The starting design is a nanobody that sits against an Archease domain-containing protein from an Acidobacteriota bacterium.

Target: MFEIIDHIADVRLRVRASSLQELFADAMRGMFAVMHAQPGETRVEHSVVVHEAADTTSLLVDFLNEVLHRAHVAHEMFDAAHFTRLDATSCEATLSGFASATFDEDVKAVTYHEAEVHKTGDEWTTMLVFDI

Starting nanobody: QVQLQESGGGLVQPGGSLRLSCAASGSFDSIFSMGWYRQAPGKQREQVATIWIRRTEIYADSVKGRFTISRDNAKNTVYLQMNSLKPEDTAVYYCNALILDKGGEFELSWGQGTQVTVSS

Modelled complex:
Amino acid sequence: MFEIIDHIADVRLRVRASSLQELFADAMRGMFAVMHAQPGETRVEHSVVVHEAADTTSLLVDFLNEVLHRAHVAHEMFDAAHFTRLDATSCEATLSGFASATFDEDVKAVTYHEAEVHKTGDEWTTMLVFDI
Amino acid sequence: QVQLQESGGGLVQPGGSLRLSCAASGSFDSIFSMGWYRQAPGKQREQVATIWIRRTEIYADSVKGRFTISRDNAKNTVYLQMNSLKPEDTAVYYCNALILDKGGEFELSWGQGTQVTVSS
Repeated sequence: MFEIIDHIADVRLRVRASSLQELFADAMRGMFAVMHAQPGETRVEHSVVVHEAADTTSLLVDFLNEVLHRAHVAHEMFDAAHFTRLDATSCEATLSGFASATFDEDVKAVTYHEAEVHKTGDEWTTMLVFDI
Repeated sequence: QVQLQESGGGLVQPGGSLRLSCAASGSFDSIFSMGWYRQAPGKQREQVATIWIRRTEIYADSVKGRFTISRDNAKNTVYLQMNSLKPEDTAVYYCNALILDKGGEFELSWGQGTQVTVSS
């Protein structure tokens, strides 16, 4: 007997921050929160470089997908990002976090669909859609 | 339109205790997680403890056995009991929450922070 599970769920996350750097860091924290990430005991660092994104929204999605890939491959989660470069289409960051992480929810991807980064006055906002 | 209000910070001697509180208010459906981060001068903001709606508790290694997170769902409030405080625990402590709004969207929200200073 086979049970066919044909369910794809989207999770939508809204983030507000006072800087673009904090917007990216909080989006990363929000992604791990959605995953119900649980850290191991050991702290780790991991470098992320993203080049040639089409725009700032695409840069954020590309950044988060790189972080997500690392989380799945290495079983790591991250709670801080220090940006040595962040402009409209590229970034360089050192992530700090924990090894031996487990995740109760599987985020498969961060989608470009409906993602939007906005700046209104001094506030940065974004909507993100995670493929579960 | 969720607001997080922290309280309970202050000055304490090494070995002492403090209890932090963070209350969520505003319009929302439910709170999936609440937690505490801290930031010392010149350092990155780091996770301290998080508690989930299913009551799973997560702690950073540096605070395990000394700090306890707890949640009062009726008050939408999280507490951080901090015992055996050390000078290296000195930081601004921030509450955060993963909130499901009434429109079915998640929001990650932060408080304004409360100062904890551990010195003799």

Numbering runs sequentially along each chain, without an antibody scheme. The binder's CDR3 pairs backbone to backbone with the target strand bearing Arg12 and Arg14, while CDR2 and framework residues lie against a neighbouring helix and the loop after it. Every structure and outcome here is a computed prediction, with no assay behind it.

Problem: Is F32Y/I53G, in CDR1 and CDR2, predicted to bind more or less avidly than the starting design?

Solution: More avidly, so it becomes the running best. Binder Phe32 only grazes target His36, and neither Tyr32 nor either residue at 53 holds a steady contact. The contacts do not explain the gain, and neither mutation can be credited alone.

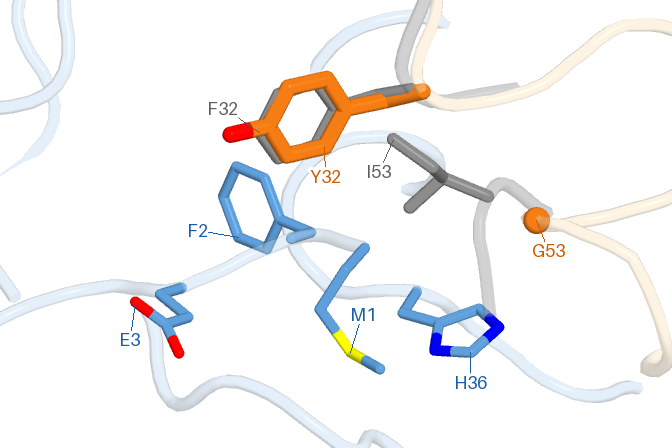
F32Y/I53G with target Met1, Phe2, Glu3 and His36, showing old side chains in gray, new ones in orange and target residues in blue. Each close-up shows one of several predicted models, with close polar atoms joined by dashes; some don't hold up in repeat predictions, and the text doesn't count them.

Problem: Should we expect E105V, in CDR3, to boost binding?

Solution: Yes, a boost is predicted, and the mutation stays. Binder Glu105 forms a salt bridge with target Arg14 and rests on Arg12 and Met127. Valine gives up the bridge but lies against all of these and Leu13. Its compact, β-branched shape may suit strand pairing.

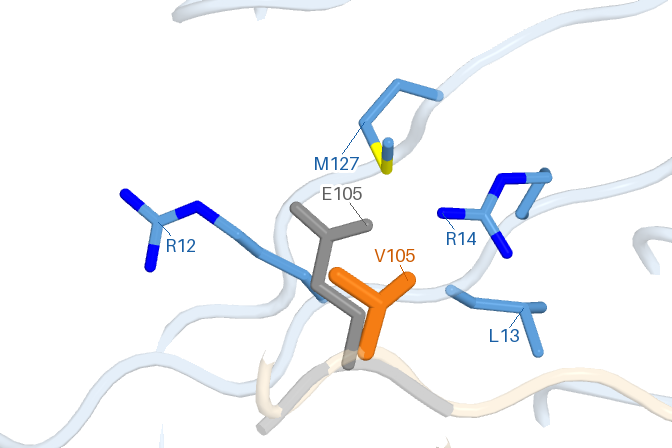
E105V with target Arg12, Leu13, Arg14 and Met127.

Problem: Is R54G/L98F, in CDR2 and CDR3, likely to strengthen binding?

Solution: Yes, in the model, and both carry forward. Neither residue at binder position 54 steadily touches the target, and the new Phe98, like the leucine, meets target Ala33 and Val34. Binder Glu107 now leans on target Arg14, but which mutation helps is unclear.

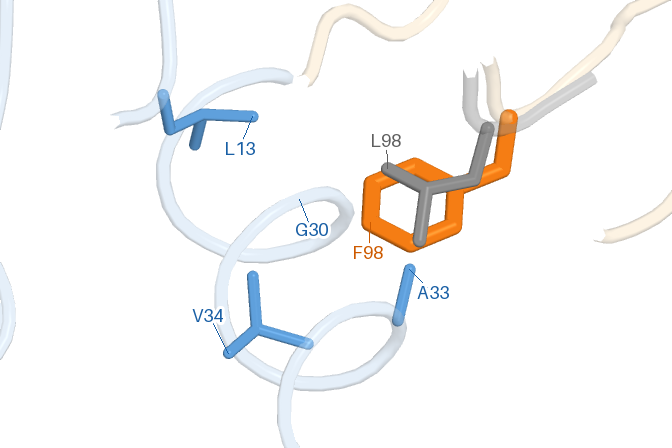
R54G/L98F, shown at position 98 with target Leu13, Gly30, Ala33 and Val34.

Problem: Is L108S, in CDR3, a predicted gain-of-affinity mutation?

Solution: Yes, computed affinity improves, making this the running best. Binder Leu108 lies on target Arg29 and Gly30, whereas serine hydrogen-bonds to Asp26 and pairs its backbone with Arg14. A small hydroxyl seems to suit this acidic spot. The pose also shifts, bringing binder Tyr32 onto target Ala33 and His36 while some contacts elsewhere lapse, so the benefit may not be purely local.

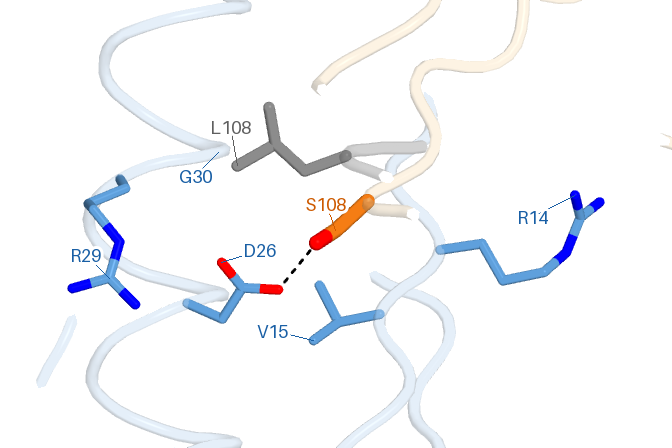
L108S with target Arg14, Asp26, Arg29 and Gly30.

Problem: Is F106I, in CDR3, expected to increase affinity?

Solution: No, a decrease is expected. Binder Phe106 spans target Val11 and Leu13 on the strand and Ala33 and Val34 on the helix. Isoleucine keeps the backbone pairing but misses Ala33, and binder Ser108 loses its bond to target Asp26. The ring probably fills this hydrophobic groove better.

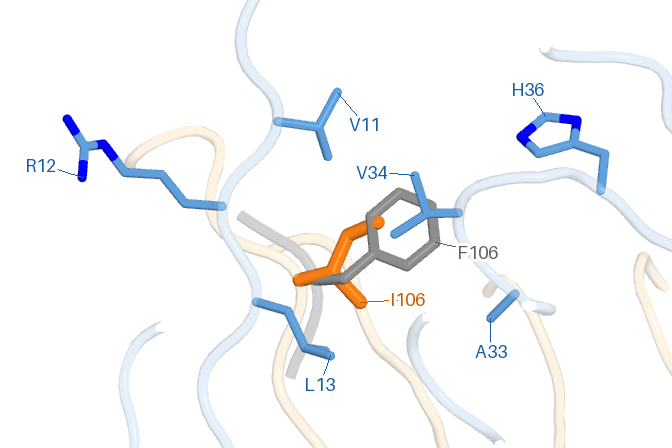
F106I with target Val11, Leu13, Ala33 and Val34.

Problem: Does F98L/F106I bind more or less avidly than the running best?

Solution: Less avidly, by prediction. Binder Phe98 covers target Asp26, Arg29, Gly30 and Ala33, but leucine retains only Arg29. Ile106 misses target Val11 and Ala33. Since F106I alone also falls behind, it may account for the decline.

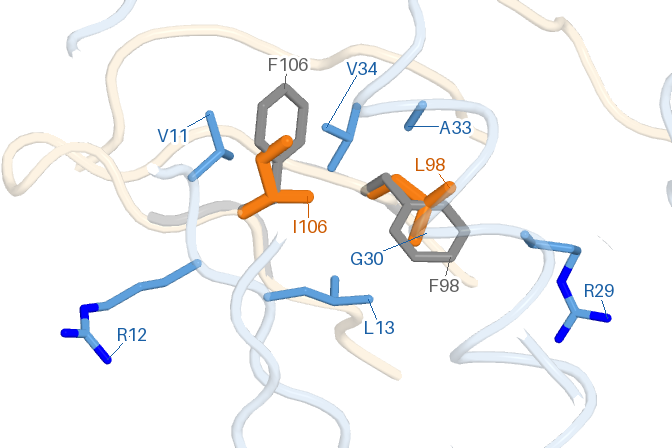
F98L/F106I with target Val11, Leu13, Arg29, Gly30, Ala33 and Val34.

Problem: Should we expect E107N/S108L, in CDR3, to boost binding?

Solution: No, expect a decline. Neutral Asn107 cannot keep the binder's salt bridge to target Arg14. Leu108 trades hydrogen bonds with target Asp26 and Arg14 for packing on Arg29. Either loss could matter.

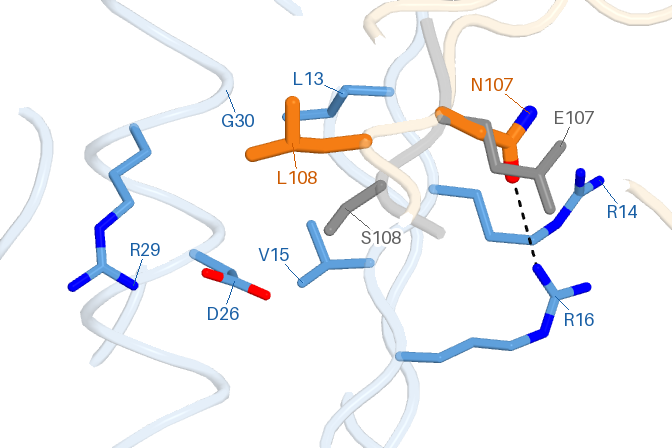
E107N/S108L with target Arg14, Asp26 and Arg29.

Problem: Is F98L alone likely to strengthen binding?

Solution: No, it is predicted to be about neutral, and the binder keeps Phe98. Leucine merely brushes the target's Arg29, Gly30 and Ala33, where the ring sits firmly, while binder Arg45 gains a hydrogen bond to target Ser18. The ring appears dispensable in this setting.

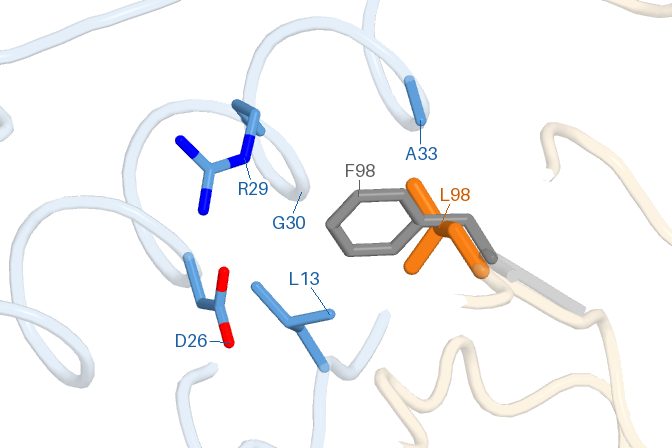
F98L with target Asp26, Arg29, Gly30 and Ala33.

Problem: Is D101Q/F106T, in CDR3, a predicted gain-of-affinity mutant?

Solution: No, computed affinity falls sharply. Binder Asp101 only skims target Arg14, and glutamine finds no lasting partner. Thr106 preserves the backbone pairing but loses target Val11 and Ala33. A small polar residue in a hydrophobic groove is the likelier cause, though the mutations are not separated.

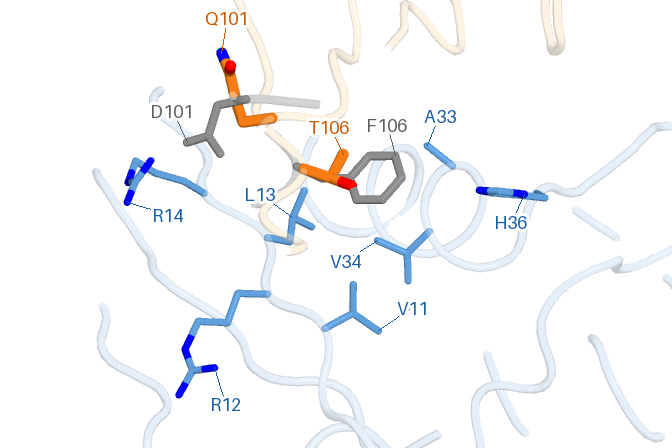
D101Q/F106T with target Val11, Leu13, Arg14, Ala33 and Val34.

Problem: Is F106I/S108L expected to increase affinity?

Solution: No, a large decrease is expected. Binder Ile106 lets go of target Ala33 and Val34, and Leu108 touches Asp26 without hydrogen-bonding to it. Binder Trp110 loses its bond to that aspartate too. The drop exceeds that of F106I alone, again suggesting that serine matters at 108.

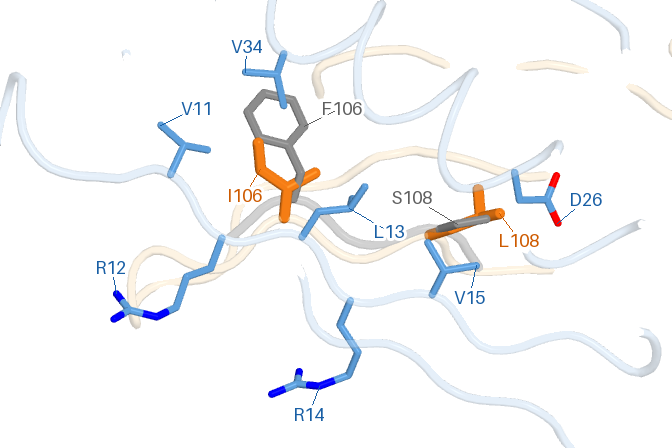
F106I/S108L with target Val11, Leu13, Arg14, Asp26 and Val34.

Problem: Does I58S, in CDR2, bind more or less avidly than the running best?

Solution: Far less avidly, the model says. Both isoleucine and serine touch the target's own Phe98, but serine offers little hydrophobic surface. Binder Trp52 also slips off target Phe32 and Ala33, and binder Gln47 switches its hydrogen bond from target Asp79 to Arg43. Isoleucine may brace this whole patch.

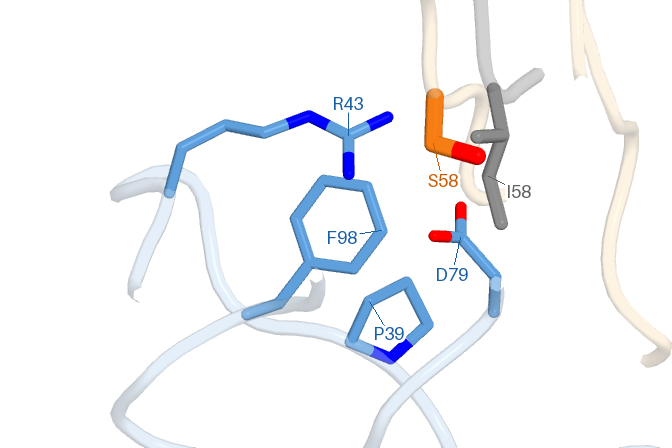
I58S with target Pro39, Arg43, Asp79 and Phe98.

Problem: Should we expect W52T, in CDR2, to boost binding?

Solution: No, expect a steep decline. Binder Trp52 nestles against target Phe32, Ala33 and Met77 and hydrogen-bonds to the backbone of Ala37. Threonine just reaches target Gln38. It is presumably too small to replace either the indole's broad surface or its hydrogen bond.

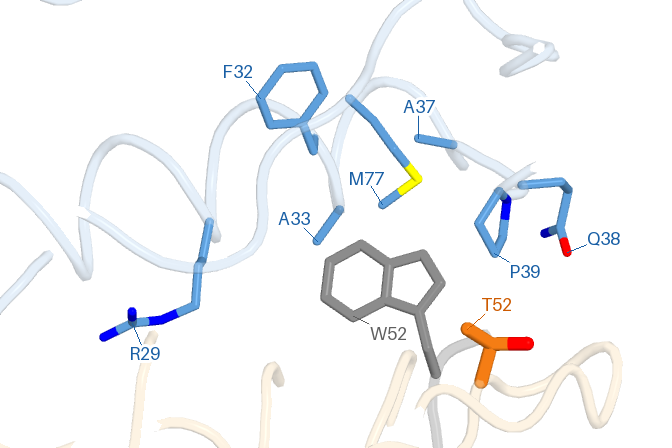
W52T with target Phe32, Ala33, Ala37, Gln38 and Met77.

Problem: Is V105L likely to strengthen binding?

Solution: No, it probably weakens it. In the running best, binder Val105 rests only on target Arg12, while leucine also reaches Leu13, Arg14 and Met127. The wider contact does not explain the loss; valine's stronger preference for strands might.

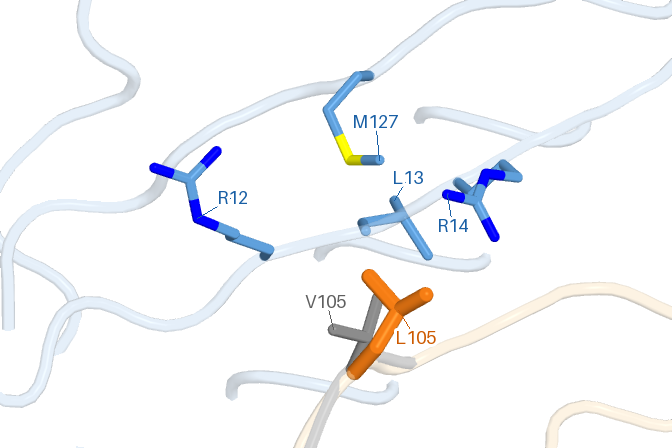
V105L with target Arg12, Leu13, Arg14 and Met127.

Problem: Is G53N, in CDR2, a predicted gain-of-affinity mutation?

Solution: No, it lowers computed affinity. Binder Gly53 lightly touches target Gln38, and asparagine adds only glancing contact with His36 and Ala37. That reveals little, though the loop may prefer glycine's backbone freedom.

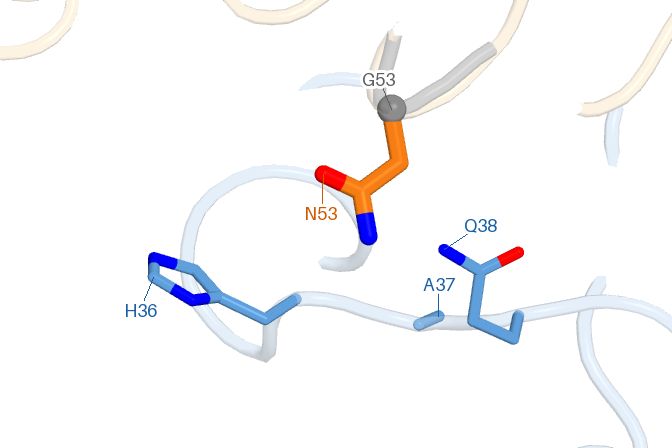
G53N with target His36, Ala37 and Gln38.

Problem: Is F106L expected to increase affinity?

Solution: No, a decrease is expected. Binder Leu106 keeps the backbone pairing and target Leu13 but loses Val11, Ala33 and Val34. Hydrophobicity alone seems insufficient without the ring's reach.

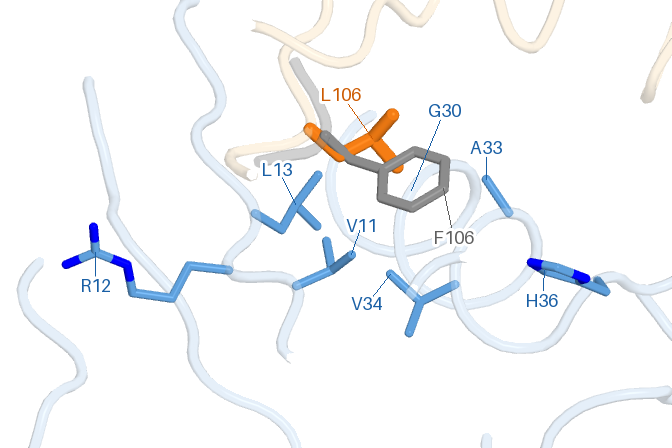
F106L with target Val11, Leu13, Ala33 and Val34.

Problem: Does Y32W, in CDR1, bind more or less avidly than the running best?

Solution: About equally, by prediction, so the binder keeps Tyr32. Both rings lie on target Ala33 and His36, but tryptophan lacks tyrosine's hydrogen bond to the Ala37 backbone. Aromatic packing may matter more here than that bond.

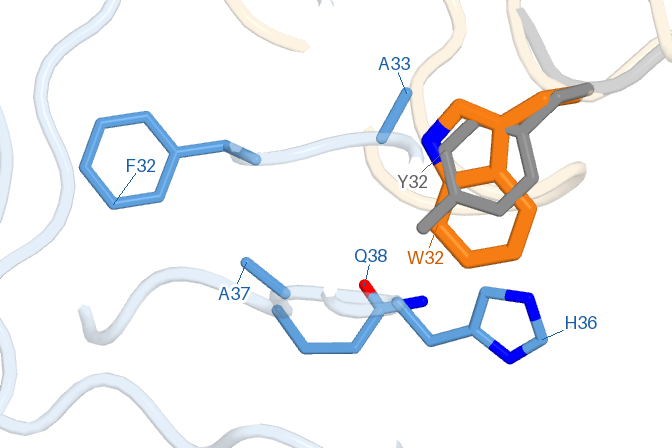
Y32W with target Ala33, His36 and Ala37.

Problem: Should we expect L100I/F106I, in CDR3, to boost binding?

Solution: No, expect little change, and the running best stands. Neither residue at binder position 100 steadily meets the target. Ile106 loses target Val11 and Ala33, and binder Ser108 loses its bond to Asp26. Given the decline with F106I alone, L100I may compensate, but the contacts do not show how.

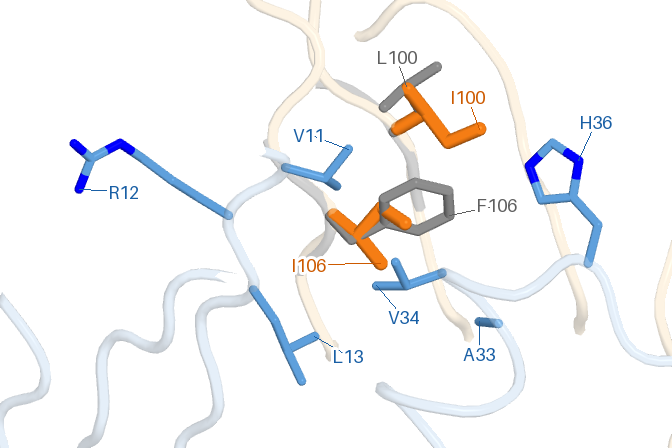
L100I/F106I with target Val11, Leu13, Ala33 and Val34.

The best design overall is F32Y/I53G/R54G/L98F/E105V/L108S, predicted to bind far better than the start, with a confidently modelled interface.

Final nanobody: QVQLQESGGGLVQPGGSLRLSCAASGSFDSIYSMGWYRQAPGKQREQVATIWGGRTEIYADSVKGRFTISRDNAKNTVYLQMNSLKPEDTAVYYCNAFILDKGGVFESSWGQGTQVTVSS

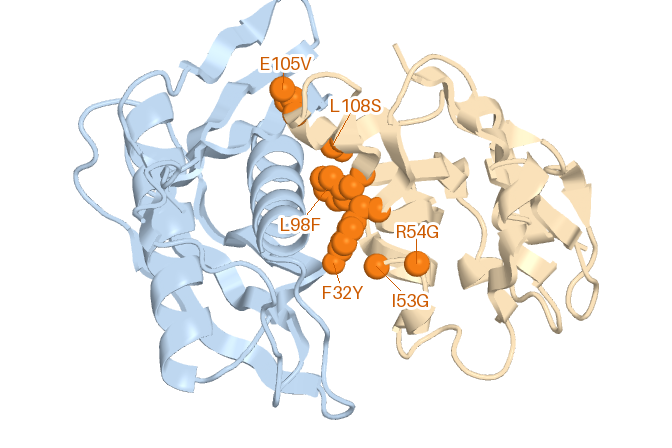
The final complex, with the target pale blue, the binder pale orange and side chains that differ from the start as orange spheres.

What does this target want from a binder? The predictions favor a CDR3 paired with the backbone of target Arg12 and Arg14, carrying compact valine at 105, phenylalanine at 106 to span strand and helix, and serine at 108, which joins binder Trp110 in bonding to target Asp26. Binder Glu107 supplies a salt bridge to target Arg14, though its worth is never tested alone.

In CDR2 they favor tryptophan at 52 against target Phe32, Ala33 and Met77, hydrophobic isoleucine at 58 against target Phe98, and glycine at 53. Binder position 32 accepts tyrosine or tryptophan, and 98 accepts phenylalanine or leucine. They weigh against small polar residues at 52, 58 and probably 106, and against leucine at 105, 106 or 108, even where it touches more of the target.